# Designing a nanobody against a GntR-type domain

The surface this nanobody covers lies toward the C-terminal end of an HTH gntR-type domain-containing protein from Actinocatenispora sera. Short strands present hydrophobic side chains, and the neighbouring loops carry positively charged arginines. All structures and binding outcomes here are computed predictions rather than measurements.

Target sequence: MNPDVPLYAWEQIRELIRGRVDDGTYQGKLPAEVDLAAELGVARGTVRHALTDLVAAGVLVSVRGLGYFVARNRP

Starting nanobody: QVQLVESGGGLVQAGGSLRLSCAASGSIFGFEQMGWYRQAPGKQREVVATSFLDGSTEYADSVKGRFTISRDNDKNTVDLQMNNLKPEDTADYYCRAVHVDEGGDADIYWGQGTQVTVSS

Residues are numbered sequentially along each chain, without an antibody numbering scheme, and mutations are always in the binder. At the start, the binder's CDR1 and CDR2 loops meet target S62, V63 and R64. CDR3 covers target V61, L66 and F69, and its backbone hydrogen bonds to target R72 and R74.

## S56->G + G104->N

Binder S56 hydrogen bonds to target R64, while G104 only grazes target G28, K29 and F69. What happens when one position loses its side chain and the other gains one?

This design is predicted to bind better than the start and becomes the best design so far. N104 forms a backbone hydrogen bond with target K29. G56 hardly reaches target R64, but binder D54 gains a salt bridge to it. These gains may outweigh the salt bridges lost from binder D101 and D107.

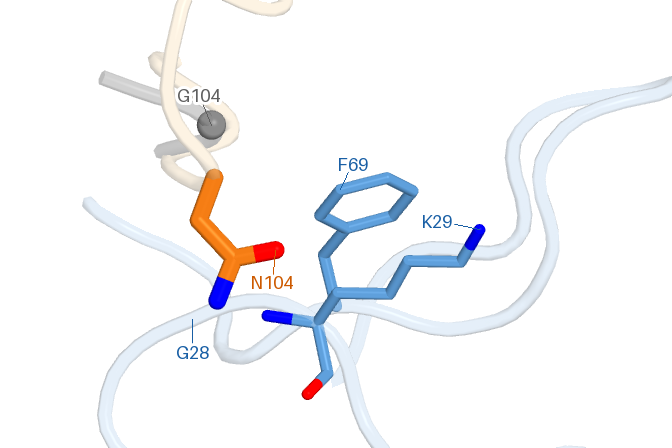
G104->N beside target G28, K29 and F69, with the old side chain gray, the new one orange and target residues blue. Dashes in these pictures mark polar contacts in a single prediction; the text follows the consensus of the predictions, so the two can differ.

## F52->D + E58->D

Binder F52 rests against target R64, and E58 forms a salt bridge with it. What does more negative charge do here?

The pair is predicted to be harmless but no improvement, and is not kept. Both aspartates form salt bridges with target R64, while binder E32 and Q33 slip off target V63, perhaps cancelling the gain.

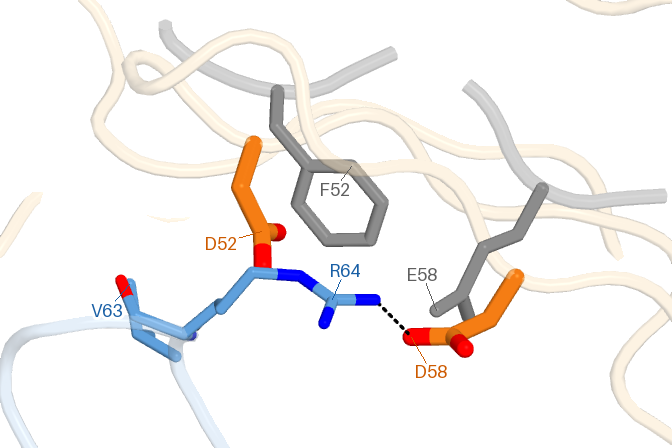
F52->D + E58->D near target V63 and R64.

## F52->G + G56->N + E58->D + Y109->N

Binder F52, E58 and, faintly, G56 contact target R64, while Y109 lies against target R74. How much do the aromatic rings matter?

The result scores far below the best design so far. N56 and D58 contact target R64, but G52 loses it, as does the salt bridge from binder D54. N109 scarcely reaches target R74. Flat rings suit arginine's flat end, so removing both is a plausible cause.

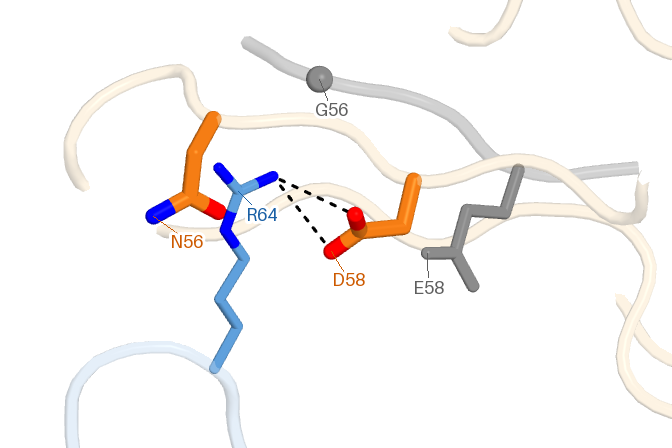
E58->D + G56->N beside target R64.

## G30->I + Q33->E + D101->T + D105->F

Binder G30 and D101 have no steady contacts. Q33 touches target V63 and hydrogen bonds to the backbone of S62 and R64, while D105 forms a salt bridge with target R72. Is a ring worth that salt bridge?

This is expected to be a stronger binder, and all four mutations carry forward. F105 spreads over target Q27, G28 and R72, and E33 keeps the bond to target R64. I30 and T101 contribute little or no contact. The ring's wider coverage may explain the gain, though it is not tested alone.

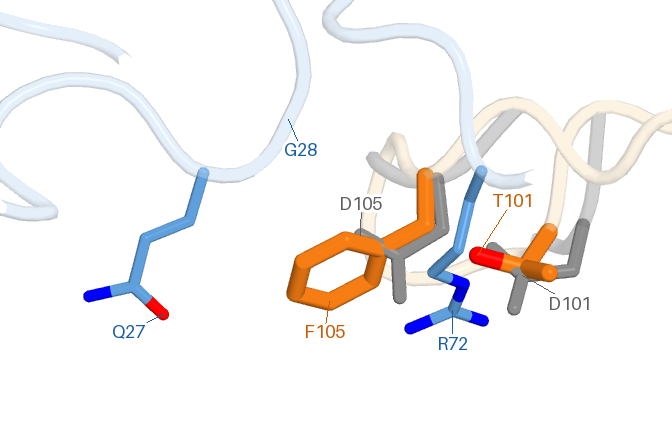
D105->F + D101->T near target Q27, G28 and R72.

## V100->F + A106->D + D107->Y + I108->Q

Binder V100 touches target V63, L66 and F69. Residues 106 to 108 cover target V61, F69 and A71, bonding to R72 and R74 as well. Can this stretch take new chemistry?

The design is predicted to bind far worse, and no reliable bound structure emerges. Polar groups facing hydrophobic surface, crowding at position 100 and the lost charge at 107 could all contribute.

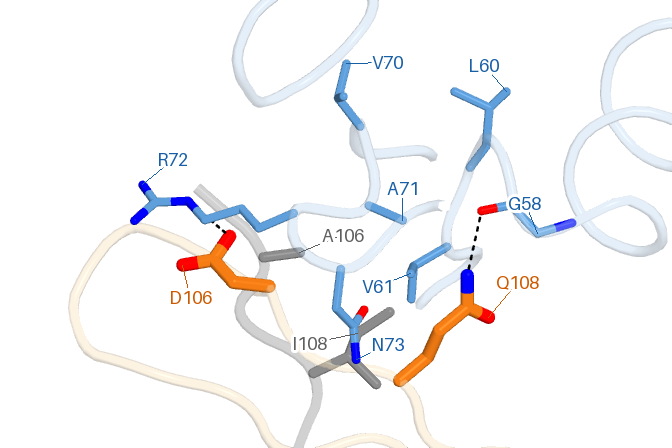
I108->Q + A106->D with target residues including V61, A71 and R72.

## F52->S + R96->H + A106->G

Binder F52 lies on target R64, and R96 brushes target V61. A106 touches target F69 and pairs its backbone with R72. Will smaller residues serve?

Together they are predicted to be very harmful. G106 bonds to the backbone of target V70 and R72 but no longer rests on F69. S52 barely reaches target R64, H96 has no steady contact, and binder V100 leaves target V63. The added hydrogen bond apparently cannot repay the lost packing.

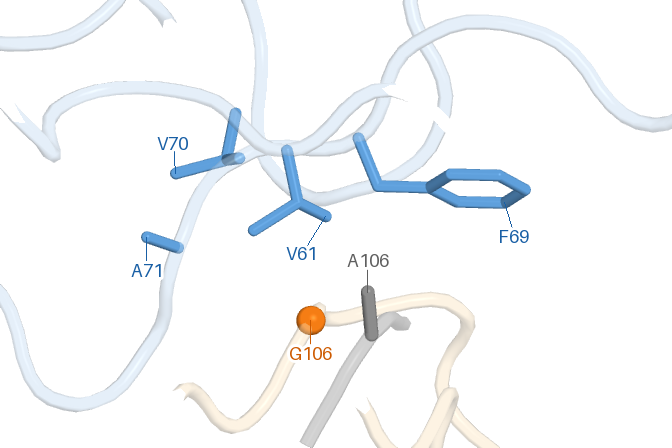
A106->G near target V61, F69, V70 and A71.

## N104->L + F105->Q

Binder N104 touches target K29 and bonds to its backbone, while F105 covers target Q27, G28 and R72. What if the polar and hydrophobic roles trade places?

The design scores about level with the best design so far, which stays. L104 keeps the backbone bond, which needs no particular side chain. Q105 hydrogen bonds to target Q27 and R72, perhaps making up for the ring.

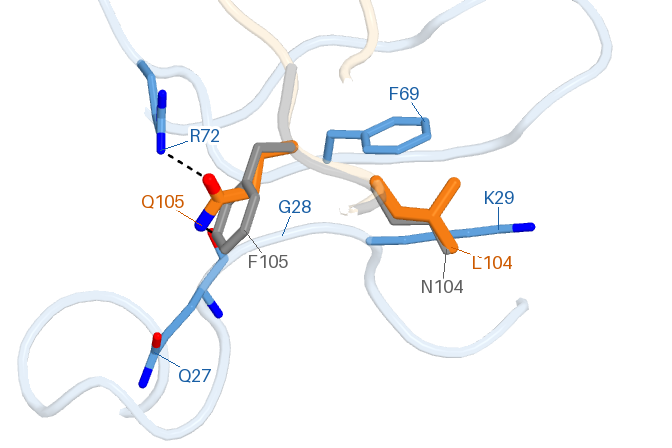
F105->Q + N104->L near target Q27, G28, K29 and R72.

## E33->Y + V100->A + N104->Q

Binder E33 and N104 bond to the backbone of target R64 and K29, respectively, and V100 sits on target V63, L66 and F69. Can bulk move from CDR3 to CDR1?

A much weaker binder is expected. Y33 lies along target S62 to R64 and Q104 keeps its bond, but A100 hardly reaches the hydrophobic patch, and binder I108 leaves target V61. The thinner hydrophobic contact is a likely cause.

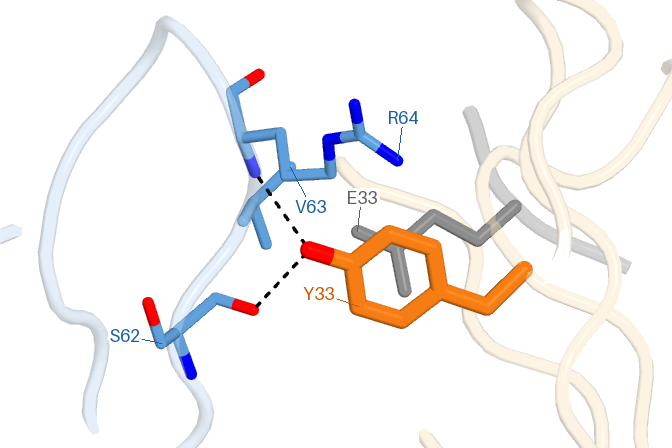
E33->Y beside target S62, V63 and R64.

## D54->N + V98->A

Binder D54 forms a salt bridge with target R64, and V98 just brushes target V63. What follows from neutralizing one and trimming the other?

Predicted binding is far worse. N54 loses the salt bridge and the nanobody shifts: A98 meets target V61, while binder V100 leaves target V63 and L66. The charge may help anchor the binder, though either mutation could cause the movement.

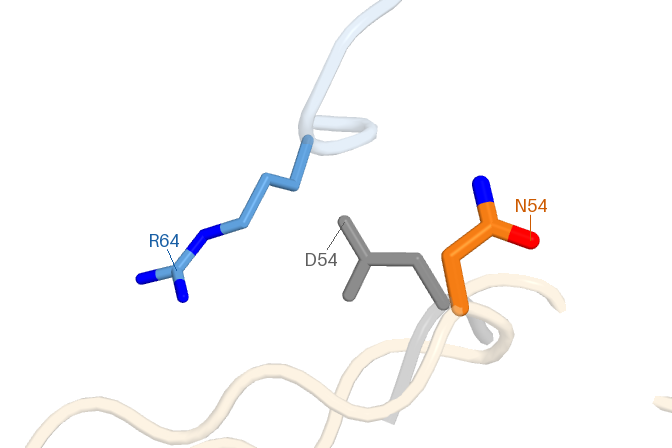
D54->N beside target R64, with the old binder laid onto the new pose.

## E33->P + R96->Y + N104->I

Binder E33 bonds to the backbone of target R64, N104 bonds to that of K29, and R96 grazes target V61. How do less polar replacements fare?

They score far below the best design so far. I104 keeps its bond, but Y96 has no steady contact, and binder I108 loses its backbone bond to target R74. P33 makes no hydrogen bond to target R64, and its rigidity may also distort CDR1.

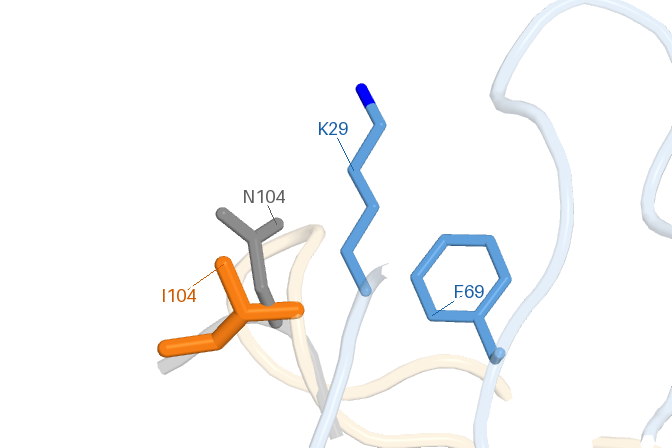
N104->I near target K29 and F69.

## N104->D + D107->T + Y109->E

Binder N104 contacts target K29, D107 forms a salt bridge with target R72, and both D107 and Y109 touch target R74. Can the negative charge be relocated?

The move is predicted to be very harmful, leaving no dependable binding position to inspect. One inference is that acids elsewhere cannot replace the contacts of D107 and Y109.

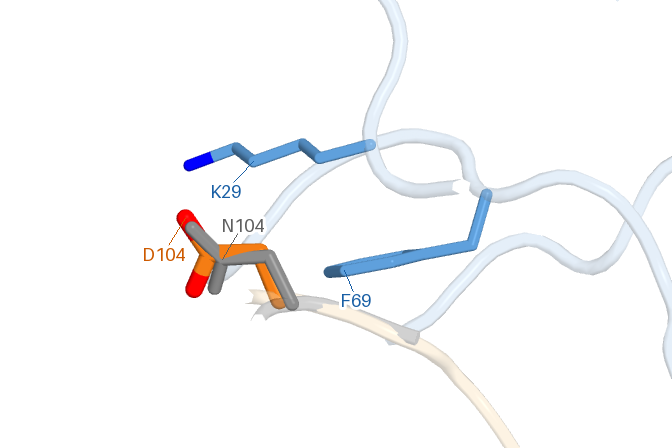
N104->D near target K29 and F69.

## F52->L + R96->V

Binder F52 lies against target R64, and R96 barely meets target V61. Do aliphatic side chains suffice?

This design is expected to be a weaker binder. L52 still touches target R64, but binder D54 loses its salt bridge there, and V96 has no steady contact. Leucine may position the arginine less well, or R96 may matter in ways its contacts do not show.

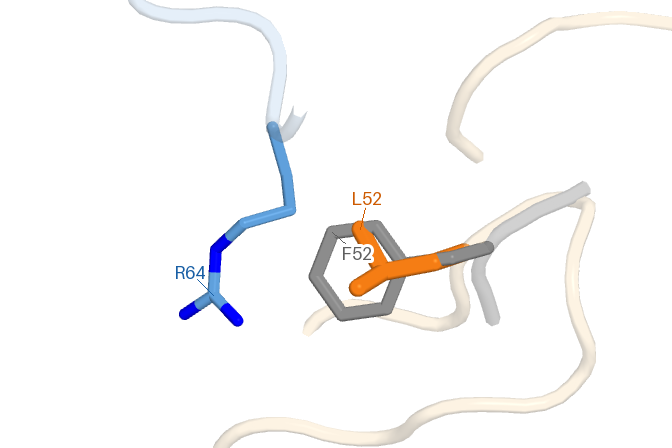
F52->L beside target R64.

## E32->N + V98->I + I108->V

Binder E32 touches target V63, which V98 only grazes. I108 covers target V61 and A71 and pairs its backbone with R72 and R74. What comes of these modest substitutions?

They are predicted to be helpful, giving a new best design so far. I98 reaches target V61, and V108 preserves the contacts of I108. N32 touches only lightly, but binder E33 now rests on target V63. A closer fit around the target's valines may be responsible.

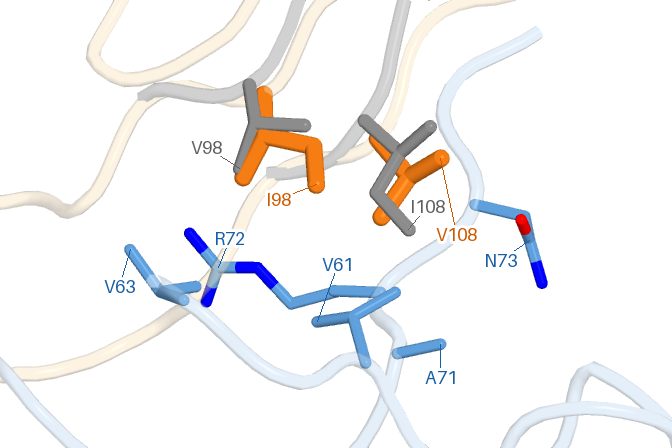
I108->V + V98->I near target V61, V63, A71 and R72.

## E33->G + D107->V + Y109->M

Binder E33 contacts target V63 and R64. D107 now forms salt bridges with target R72 and R74, and Y109 lies on R74. Can the interface spare these acids and this ring?

The design is predicted to bind much worse. G33 loses contact, V107 touches target R74 without a salt bridge, and M109 scarcely reaches it. Binder E58 also releases target R64, so weaker charge pairing probably contributes.

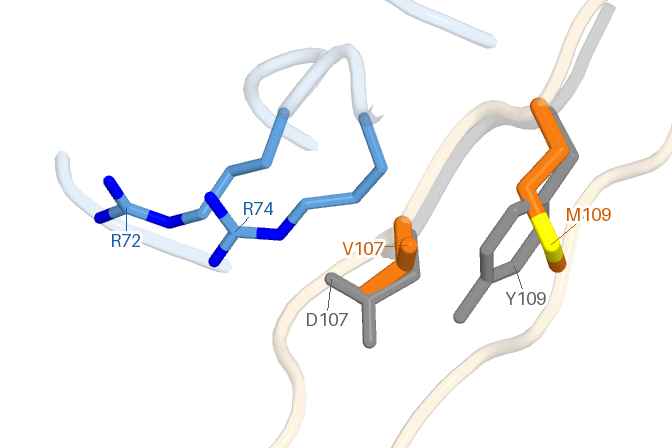
D107->V + Y109->M beside target R72 and R74.

## A106->N + D107->S

Binder A106 sits on target F69 and bonds to the backbone of R72, while D107 pairs with target R72 and R74. Will neutral polar residues do?

The pair scores far below the best design so far, with no trustworthy complex predicted. Asparagine may fit poorly against target F69, and serine cannot balance the arginines' charge.

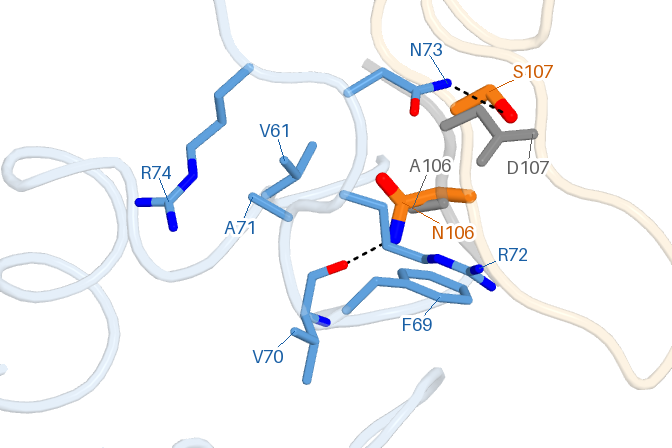
A106->N + D107->S with target residues including F69, R72 and R74.

## N32->Q + G56->Y + D107->S + Y109->K

Binder N32 brushes target V63 and L66, and G56 brushes target R64. D107 pairs with target R72 and R74, and Y109 rests on R74. What happens with three longer side chains and one shorter?

A far weaker binder is expected. Q32, Y56 and K109 make firmer contacts with target V63, R64 and R74, respectively. However, S107 forms no salt bridges, binder E58 loses its own, and binder V108 loses its backbone bond to target R74. Added positive charge probably suits this surface poorly.

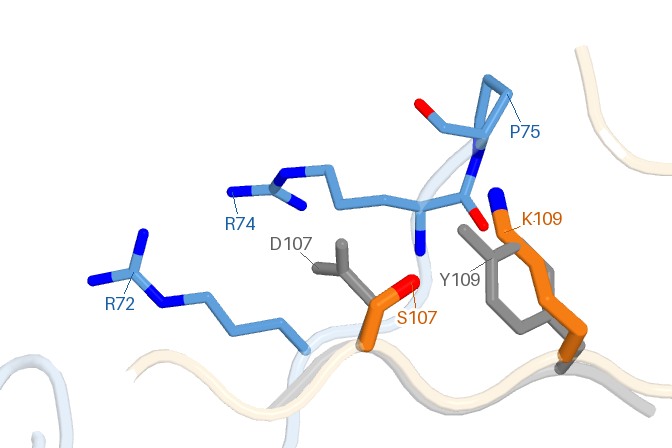
D107->S + Y109->K near target R72, R74 and P75.

## What the predictions favor

The best design overall carries G30->I + E32->N + Q33->E + S56->G + V98->I + D101->T + G104->N + D105->F + I108->V. It is predicted to bind far better than the start, with a confidently modelled interface.

Final nanobody: QVQLVESGGGLVQAGGSLRLSCAASGSIFIFNEMGWYRQAPGKQREVVATSFLDGGTEYADSVKGRFTISRDNDKNTVDLQMNNLKPEDTADYYCRAIHVTEGNFADVYWGQGTQVTVSS

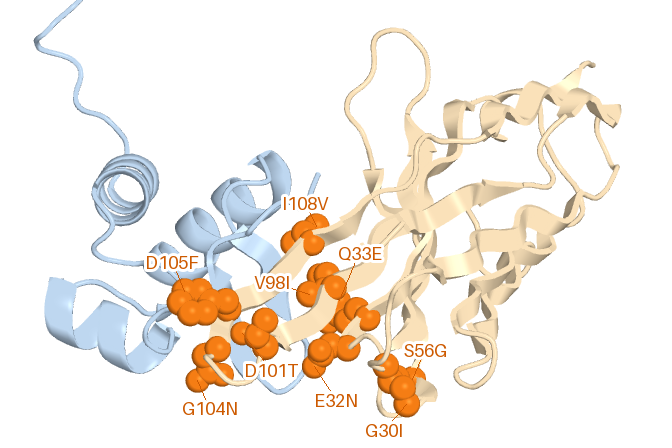
The final complex, with the target pale blue, the binder pale orange and side chains that differ from the start as orange spheres.

Because mutations come in groups, each position's role is an inference. The predictions favor compact hydrophobic residues over target V61, V63, L66, F69 and A71, supplied by binder I98, V100, A106 and V108. They also favor keeping CDR3's backbone paired with target K29, R72 and R74.

Around the target's arginines, they favor acids alongside rings. Binder D54, E58 and F52 surround target R64, with E33 bonding to its backbone. Binder D107, F105 and Y109 engage target R72 and R74. There is some latitude: aspartates at binder 52 and 58 together, or leucine at 104 with glutamine at 105, leave predicted binding about unchanged.

The predictions argue against neutralizing binder D54 or D107, resizing V100, or replacing E33, A106 or Y109. Every design that does so scores far lower, even when it gains contacts elsewhere.